A single leucine on a helix of our target, a DsbA family protein from Streptomyces, is ringed by side chains from the nanobody we start with. Nobody has made or tested these binders, so every structure and binding effect here is a prediction.

The target: MSDSTPAAPVVLDIWCDLECPDCHQALSDVRAVRARYGDRVEIRLRHFPLEKHKHAYAAAQAAEEATAQGQDWPYIEALLARTADLGRTGEPVLLDVARELDLDAEEFDTALIDGRHLLIVDADQAEGKAIGVTAT

The starting nanobody: EVQLVESGGGLVQAGGSLRLFCAASGFIPNVKLSAWLRQAPGKRREWVALIKRDGTIYYADSVKDRFTISRDNAKNTVSLQMNSLKPEDTAIYFCARLLDEFHSLWGQGTQVTVSS

Predicted starting complex, target first:
């Protein structure tokens, strides 16, 4: 197989509400794609918080802060394993996961409050609506 | 419809400076924060600098001490002074304003290219 010039990876967008248990189910598919294709594919989480999930926006902001701190997928996977706890308790779960991954919890808490990541979350949601996403 | 328009992008050598401007086509009430974001080729869009309604400013670590965001409320403009530019700053730069938790306005972006 000849790859004389490194090709850019194929980007695969996955539209998720991080409070949704169905997105947790999608993680096995994400892992399978990565195992099969390695660096040839880049899987990107696109945010699609649903109105019925009262903590979905906070969870999306948390995932963006974890991305900024260099641990996007470990955070996303850990959070998706706890969608029931997130739905029941909210922000404490987001901070607990950050601490378990040894992220900067003070910066994490600040980022959840000041709205720095809401612009990205809003942009993802708007694009999802424009292309017909209705559920994750 | 109020629109945001970025200007000031272009090609600059490493170590150089650029100043980006973001103008709104009309009055925008209740802006919670104004921000600059960027998207480098093959990368996710990331925030760079923001200024909140009360004047509080945050910068991404990658640009801290090199970039300065400022706001002119009378002219309804937000600008980004970018000093000591590096090739890794090459990106499309977007200005955006958050109105409330579900509403934001975005410009179409301006290209900044930093040559080595």
């Amino acid at each position: 197989m000849s790859d004389s010039t490194p090709a850019a990876p194929v980007v695969l967008d996955i539209w998720c509400d991080l409070e949704c248990p169905d997105c947790h189910q999608a993680l096995s598919d994400v892992r399978a794609v990565r195992a099969r294709y390695g660096d040839r594919v880049e899987i990107r989480l696109r945010h699609f918080p649903l109105e019925k999930h009262k903590h979905a926006y906070a969870a999306a902001q948390a995932a963006e802060e974890a991305t900024a701190q260099g641990q996007d997928w470990p955070y996303i996977e850990a959070l998706l394993a706890r969608t029931a706890d997130l739905g029941r308790t909210g922000e404490p779960v987001l901070l607990d996961v950050a601490r378990e991954l040894d992220l900067d919890a003070e910066e994490f808490d600040t980022a959840l409050i000041d709205g720095r990541h809401l612009l990205i979350v809003d942009a993802d949601q708007a694009e999802g609506k424009a292309i017909g996403v209705t559920a994750t | 419809e109020v629109q945001l328009v970025e200007s000031g992008g272009g090609l600059v050598q490493a170590g150089g400076s650029l100043r980006l401007f973001c103008a709104a086509s009309g009055f925008i009430p209740n802006v919670k924060l104004s921000a600059w974001l960027r998207q480098a080729p093959g990368k996710r869009r990331e925030w760079v600098a923001l200024i909140k309604r009360d004047g509080t400013i945050y910068y991404a670590d990658s640009v801290k001490d090199r970039f300065t965001i400022s706001r002119d409320n009378a002219k309804n403009t937000v600008s980004l002074q970018m000093n000591s530019l590096k090739p890794e700053d090459t990106a499309i730069y977007f200005c955006a304003r958050l109105l409330d938790e579900f509403h934001s306005l975005w410009g179409q972006g301006t290209q900044v290219t930093v040559s080595s």

That leucine is the target's Leu119. We number each chain sequentially, without an antibody scheme. Every round mutates the best design so far, called the parent, and is compared with it.

## Round 1: Position 96

We begin with Ala96Leu, in the binder's CDR3, where the alanine rests against the target's Leu119. The variant is far less likely to bind, by the model, and has no reliable pose. Probably there is room here for a methyl group and little more. Alanine stays.

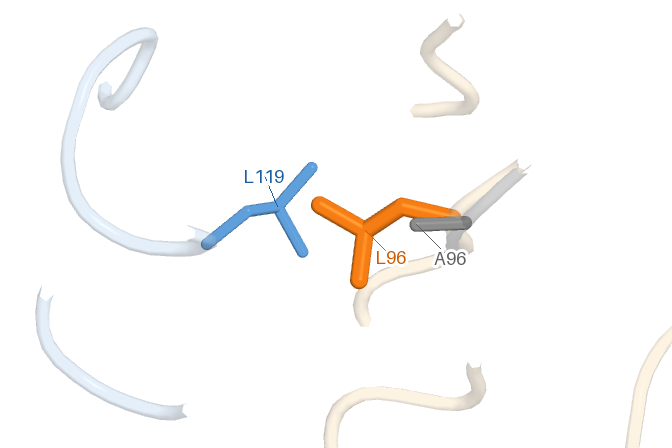
Ala96Leu laid onto the parent's pose near target Leu119, with the old side chain gray, the new one orange and target residues blue. In every panel, a dashed line is a polar contact in that particular model; the discussion ignores those that don't recur across predictions.

## Round 2: Position 33

Leu33Phe changes a CDR1 leucine that also touches target Leu119. It is predicted to be tolerated, without a gain. The ring keeps that contact and reaches target Gly115, suggesting spare room for a hydrophobic group. We keep the parent.

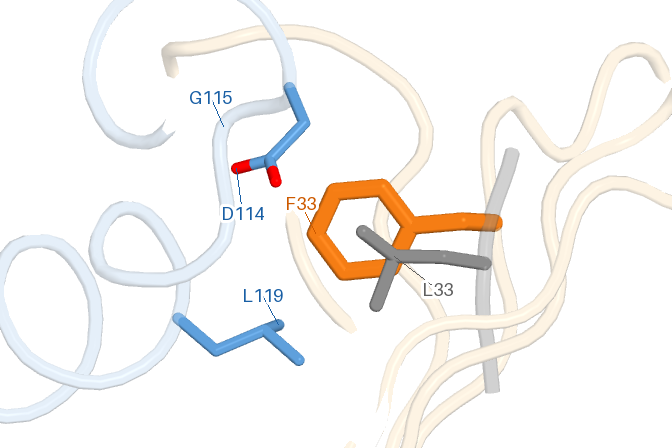
Leu33Phe with target Asp114, Gly115 and Leu119.

## Round 3: Positions 32 and 58

Next come Lys32Leu and Tyr58Phe together. The CDR1 lysine has no consistent contact, while the CDR2 tyrosine lies against target Asp114. Predicted affinity hardly moves. Leu32 finds no partner and Phe58 still meets Asp114, so the hydroxyl looks dispensable here. Neither mutation is retained.

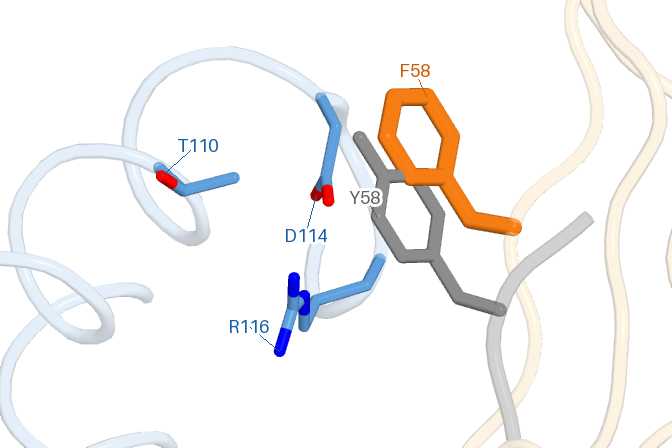
Tyr58Phe with target Thr110, Asp114 and Arg116.

## Round 4: Position 33

Leu33Lys puts a positive charge where the binder's leucine meets target Leu119. Predicted affinity decreases sharply, and the model cannot place the binder with confidence. A likely cause is the cost of stripping water from a charge beside a hydrophobic surface. Leucine remains.

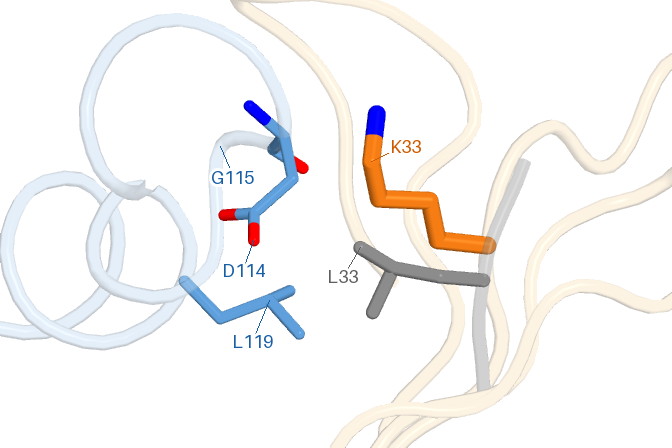
Leu33Lys with target Asp114, Gly115 and Leu119.

## Round 5: Position 50

In CDR2, Leu50Gln replaces a side chain that leans on Arg116, in a target loop. The effect is computed to be neutral. Glutamine hydrogen-bonds to the backbone of target Asp114 instead, while binder Arg45 loses target Ile120. Gains and losses may cancel, and the parent stands.

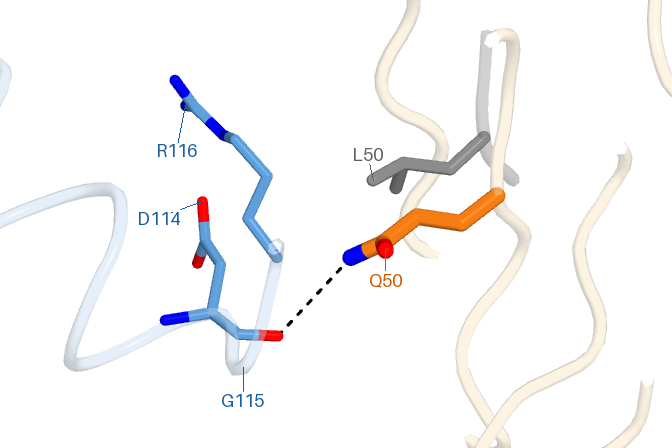
Leu50Gln with target Asp114, Gly115 and Arg116.

## Round 6: Position 96

Ala96Asp swaps the methyl group facing target Leu119 for an acidic side chain. This is predicted to be severely damaging. Aspartate still touches Leu119, but the pose shifts and binder Trp106 loses both Leu119 and Ala123. Both replacements at 96 exceed alanine in size, so crowding could explain both results, with charge an added burden here. We keep alanine.

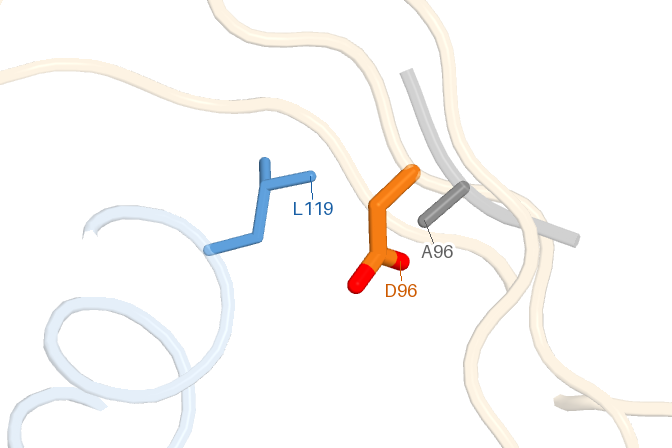
Ala96Asp with target Leu119.

## Round 7: Position 50

Leu50Gly removes the binder side chain resting on target Arg116. By the model, the variant is about as likely to bind as its parent. Glycine makes no lasting contact, and binder Arg45 again loses target Ile120, but binder Tyr58 now touches Arg116 and hydrogen-bonds to Asp114. That neighbor seems able to compensate. The parent is unchanged.

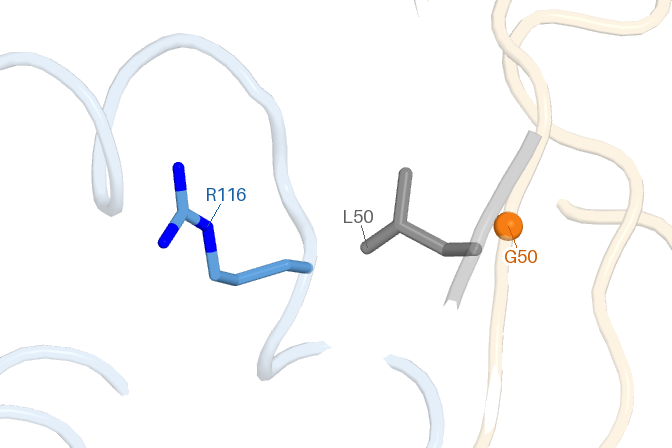
Leu50Gly with target Arg116.

## Round 8: Positions 33 and 102

Now we pair Leu33Thr with Phe102Arg. The leucine contacts target Leu119, and the CDR3 phenylalanine contacts target Tyr57. Predicted affinity is much lower, and no dependable pose emerges. Each mutation makes a hydrophobic contact more polar, so either or both could be responsible. Both are dropped.

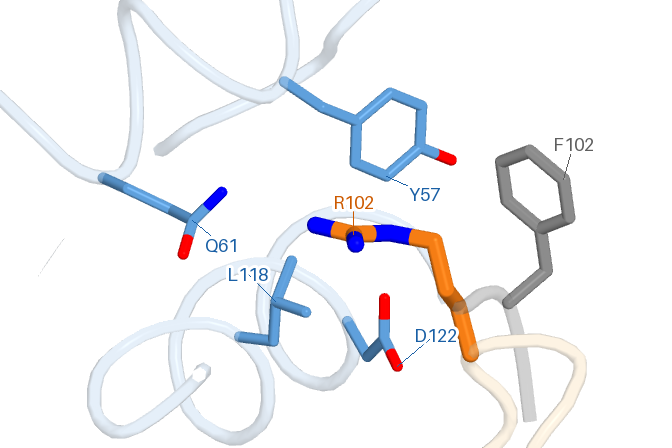
Phe102Arg laid onto the parent's pose, with target Tyr57, Gln61, Leu118 and Asp122.

## Round 9: Positions 58 and 104

Tyr58Trp and Ser104Leu enlarge two binder side chains. The tyrosine sits against target Asp114, and the CDR3 serine just grazes Leu119 and Asp122. The pair is computed to be strongly unfavorable, leaving the binding pose uncertain. Extra bulk may be the problem, though we cannot say at which position. We return to the parent.

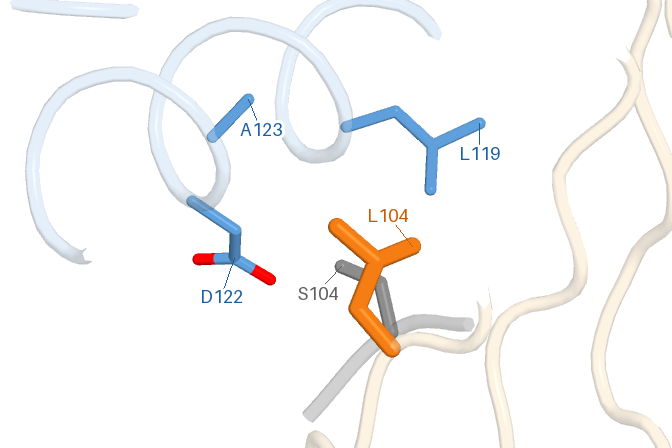
Ser104Leu laid onto the parent's pose, with target Leu119, Asp122 and Ala123.

## Round 10: Positions 33 and 97

Here we have Leu33Ile and Arg97Lys. The leucine lies against target Leu119, which the CDR3 arginine only brushes. Predicted affinity stays about level. Ile33 contacts target Gly115 instead, Lys97 still brushes Leu119, and the binder's Arg44 meets the target's own Arg44. Hydrophobic character at 33 may matter more than exact shape. Neither mutation goes forward.

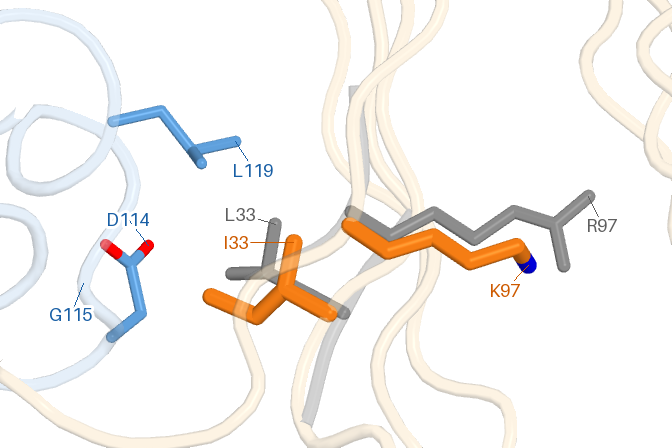
Leu33Ile and Arg97Lys with target Asp114, Gly115 and Leu119.

## Round 11: Positions 50 and 102

Leu50Gln returns alongside Phe102Trp, replacing residues that touch target Arg116 and Tyr57, respectively. The combination is predicted to be tolerated, but no better. Gln50 touches Arg116 and bonds to the Asp114 backbone, while Trp102 spans target Tyr57 and Leu118. Added contact evidently need not bring a benefit, and we keep the parent.

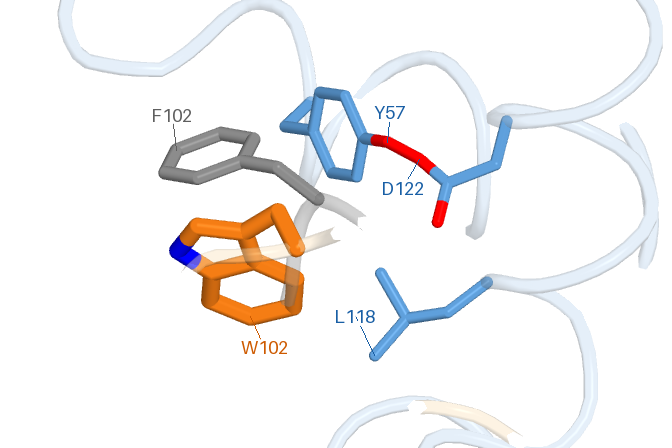
Phe102Trp with target Tyr57, Leu118 and Asp122.

## Round 12: Position 102

Phe102Tyr adds a hydroxyl to the binder ring facing target Tyr57. The model sees little change in the likelihood of binding. The contact with Tyr57 survives, although binder Leu33 slips off target Leu119. The hydroxyl appears to offer nothing useful, so phenylalanine stays.

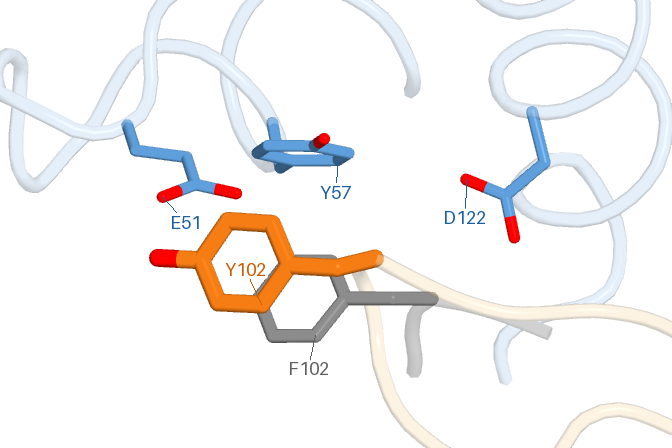
Phe102Tyr with target Glu51, Tyr57 and Asp122.

## Round 13: Position 102

Phe102Leu trades that same ring, beside target Tyr57, for an aliphatic group. Predicted affinity is essentially unchanged. Leucine also reaches Tyr57, which suggests that nonpolar surface is enough without aromatic stacking. The parent carries on.

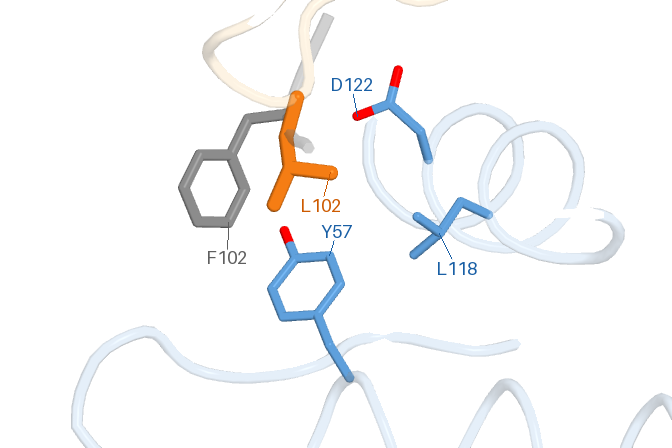
Phe102Leu with target Tyr57, Leu118 and Asp122.

## Round 14: Positions 32 and 53

Lys32Arg in CDR1 comes with Arg53Ser in CDR2. Neither original residue holds a stable contact with the target. Together they are predicted to be advantageous, and this variant becomes the parent.

Arg32 hydrogen-bonds to the backbone of target Ile113, while Ser53 remains unengaged. Elsewhere, binder Arg44 gains a salt bridge to target Asp124, and binder Tyr58 rests on and hydrogen-bonds to target Arg116. Binder Arg45 loses Ile120, and Trp47 loses Arg116. Arginine's long reach and multiple hydrogen-bond donors plausibly suit a backbone carbonyl, but we cannot separate the two mutations.

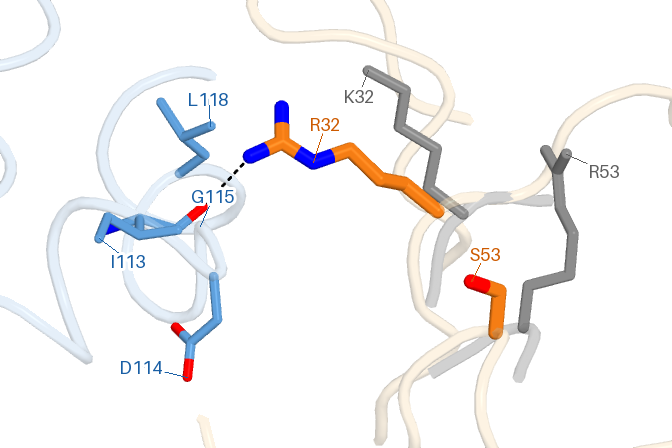
Lys32Arg and Arg53Ser with target Ile113, Asp114, Gly115 and Leu118.

## Round 15: Position 98

Leu98Ile moves the branch point of a CDR3 side chain that covers target Leu118 and Leu119. Predicted affinity decreases. Isoleucine keeps both contacts, yet binder Phe102 loses target Tyr57 and binder Tyr58 loses its hydrogen bond to Arg116. Branching nearer the backbone may disturb how the loop sits. We keep leucine.

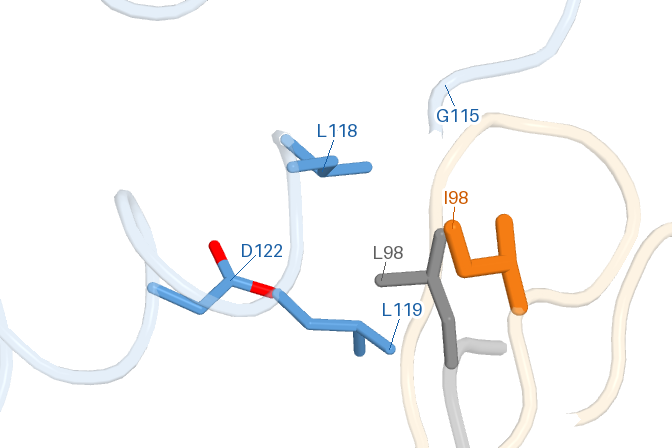
Leu98Ile with target Gly115, Leu118, Leu119 and Asp122.

## Round 16: Positions 101 and 104

Glu101Val and Ser104Tyr both alter CDR3. The glutamate lies against target Tyr57, and the serine lightly touches Leu119 and Asp122. This variant is less likely to bind, by the model. Val101 gives up Tyr57 and only skims Leu118. Tyr104 spreads over Leu118, Leu119 and Asp122, while binder Leu98 loses Leu119. The tyrosine may displace a useful neighbor, or the glutamate may be missed. Neither mutation is kept.

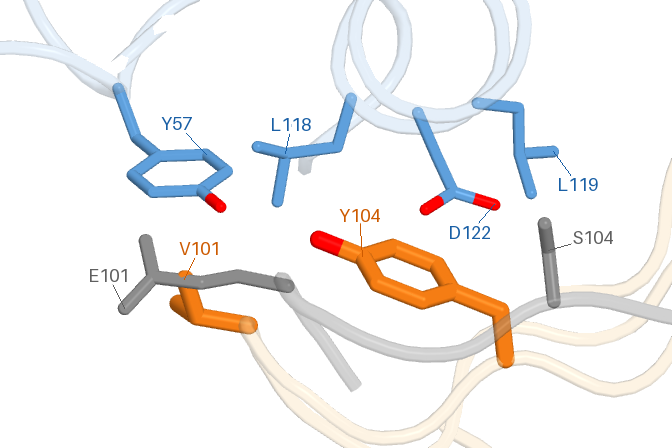
Glu101Val and Ser104Tyr with target Tyr57, Leu118, Leu119 and Asp122.

## Round 17: Position 52

Lys52Tyr replaces a CDR2 lysine that rests against target Asp114 in the current parent. The mutation is computed to be favorable, and we adopt it. Tyrosine preserves the contact and hydrogen-bonds to both the side chain and backbone of Asp114. Binder Trp47 regains target Arg116, while binder Tyr58 loses its hydrogen bond there. A rigid ring with a well-placed hydroxyl probably suits this aspartate better than a flexible positive charge.

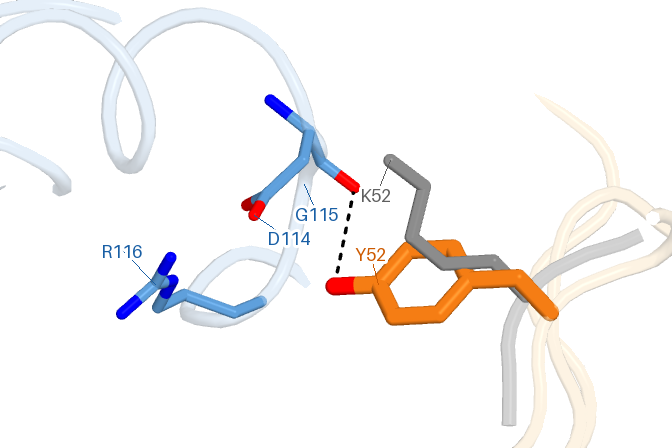
Lys52Tyr with target Asp114, Gly115 and Arg116.

## What this target wants

The best design carries Lys32Arg, Lys52Tyr and Arg53Ser. Its predicted affinity is much higher than the starting nanobody's, although confidence in the modelled interface is only moderate.

The final sequence: EVQLVESGGGLVQAGGSLRLFCAASGFIPNVRLSAWLRQAPGKRREWVALIYSDGTIYYADSVKDRFTISRDNAKNTVSLQMNSLKPEDTAIYFCARLLDEFHSLWGQGTQVTVSS

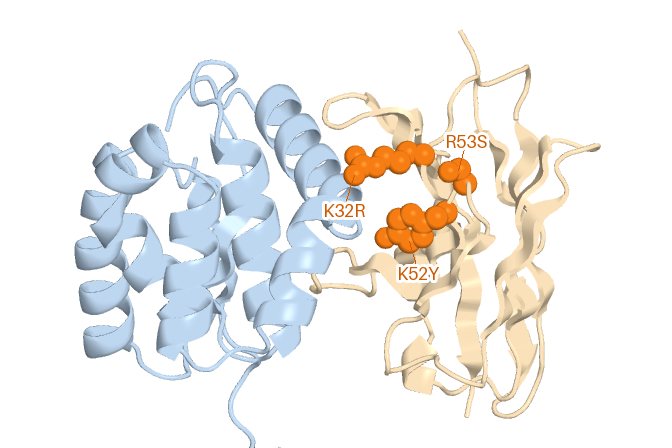
The final complex, with the target pale blue, the binder pale orange and side chains that differ from the start as orange spheres.

The predictions favor a snug hydrophobic cover over target Leu118, Leu119, Ile120 and Ala123. On the binder, that means a small alanine at 96 and leucine rather than isoleucine at 98, supported by Leu37 and Trp106, which were never varied. Position 33 accepts leucine, isoleucine or phenylalanine. Position 102, facing target Tyr57, accepts leucine or an aromatic ring.

Around that center, they favor hydrogen bonds to target Ile113 and Asp114, from tyrosine at 52 and from arginine at 32, the latter tested only with Ser53. Binder Trp47, Leu50 and Tyr58 meet target Arg116, with position 50 quite forgiving. The binder's unmutated Arg44 forms salt bridges with target Glu64 and Asp124, despite the like charge of target Arg46 nearby.

The predictions argue against bulk or charge at 96 and lysine at 33. With less certainty, because these came in pairs, they also discourage Thr33, Trp58, Val101, Arg102 and large replacements for Ser104, which hydrogen-bonds to target Asp122 in the final model.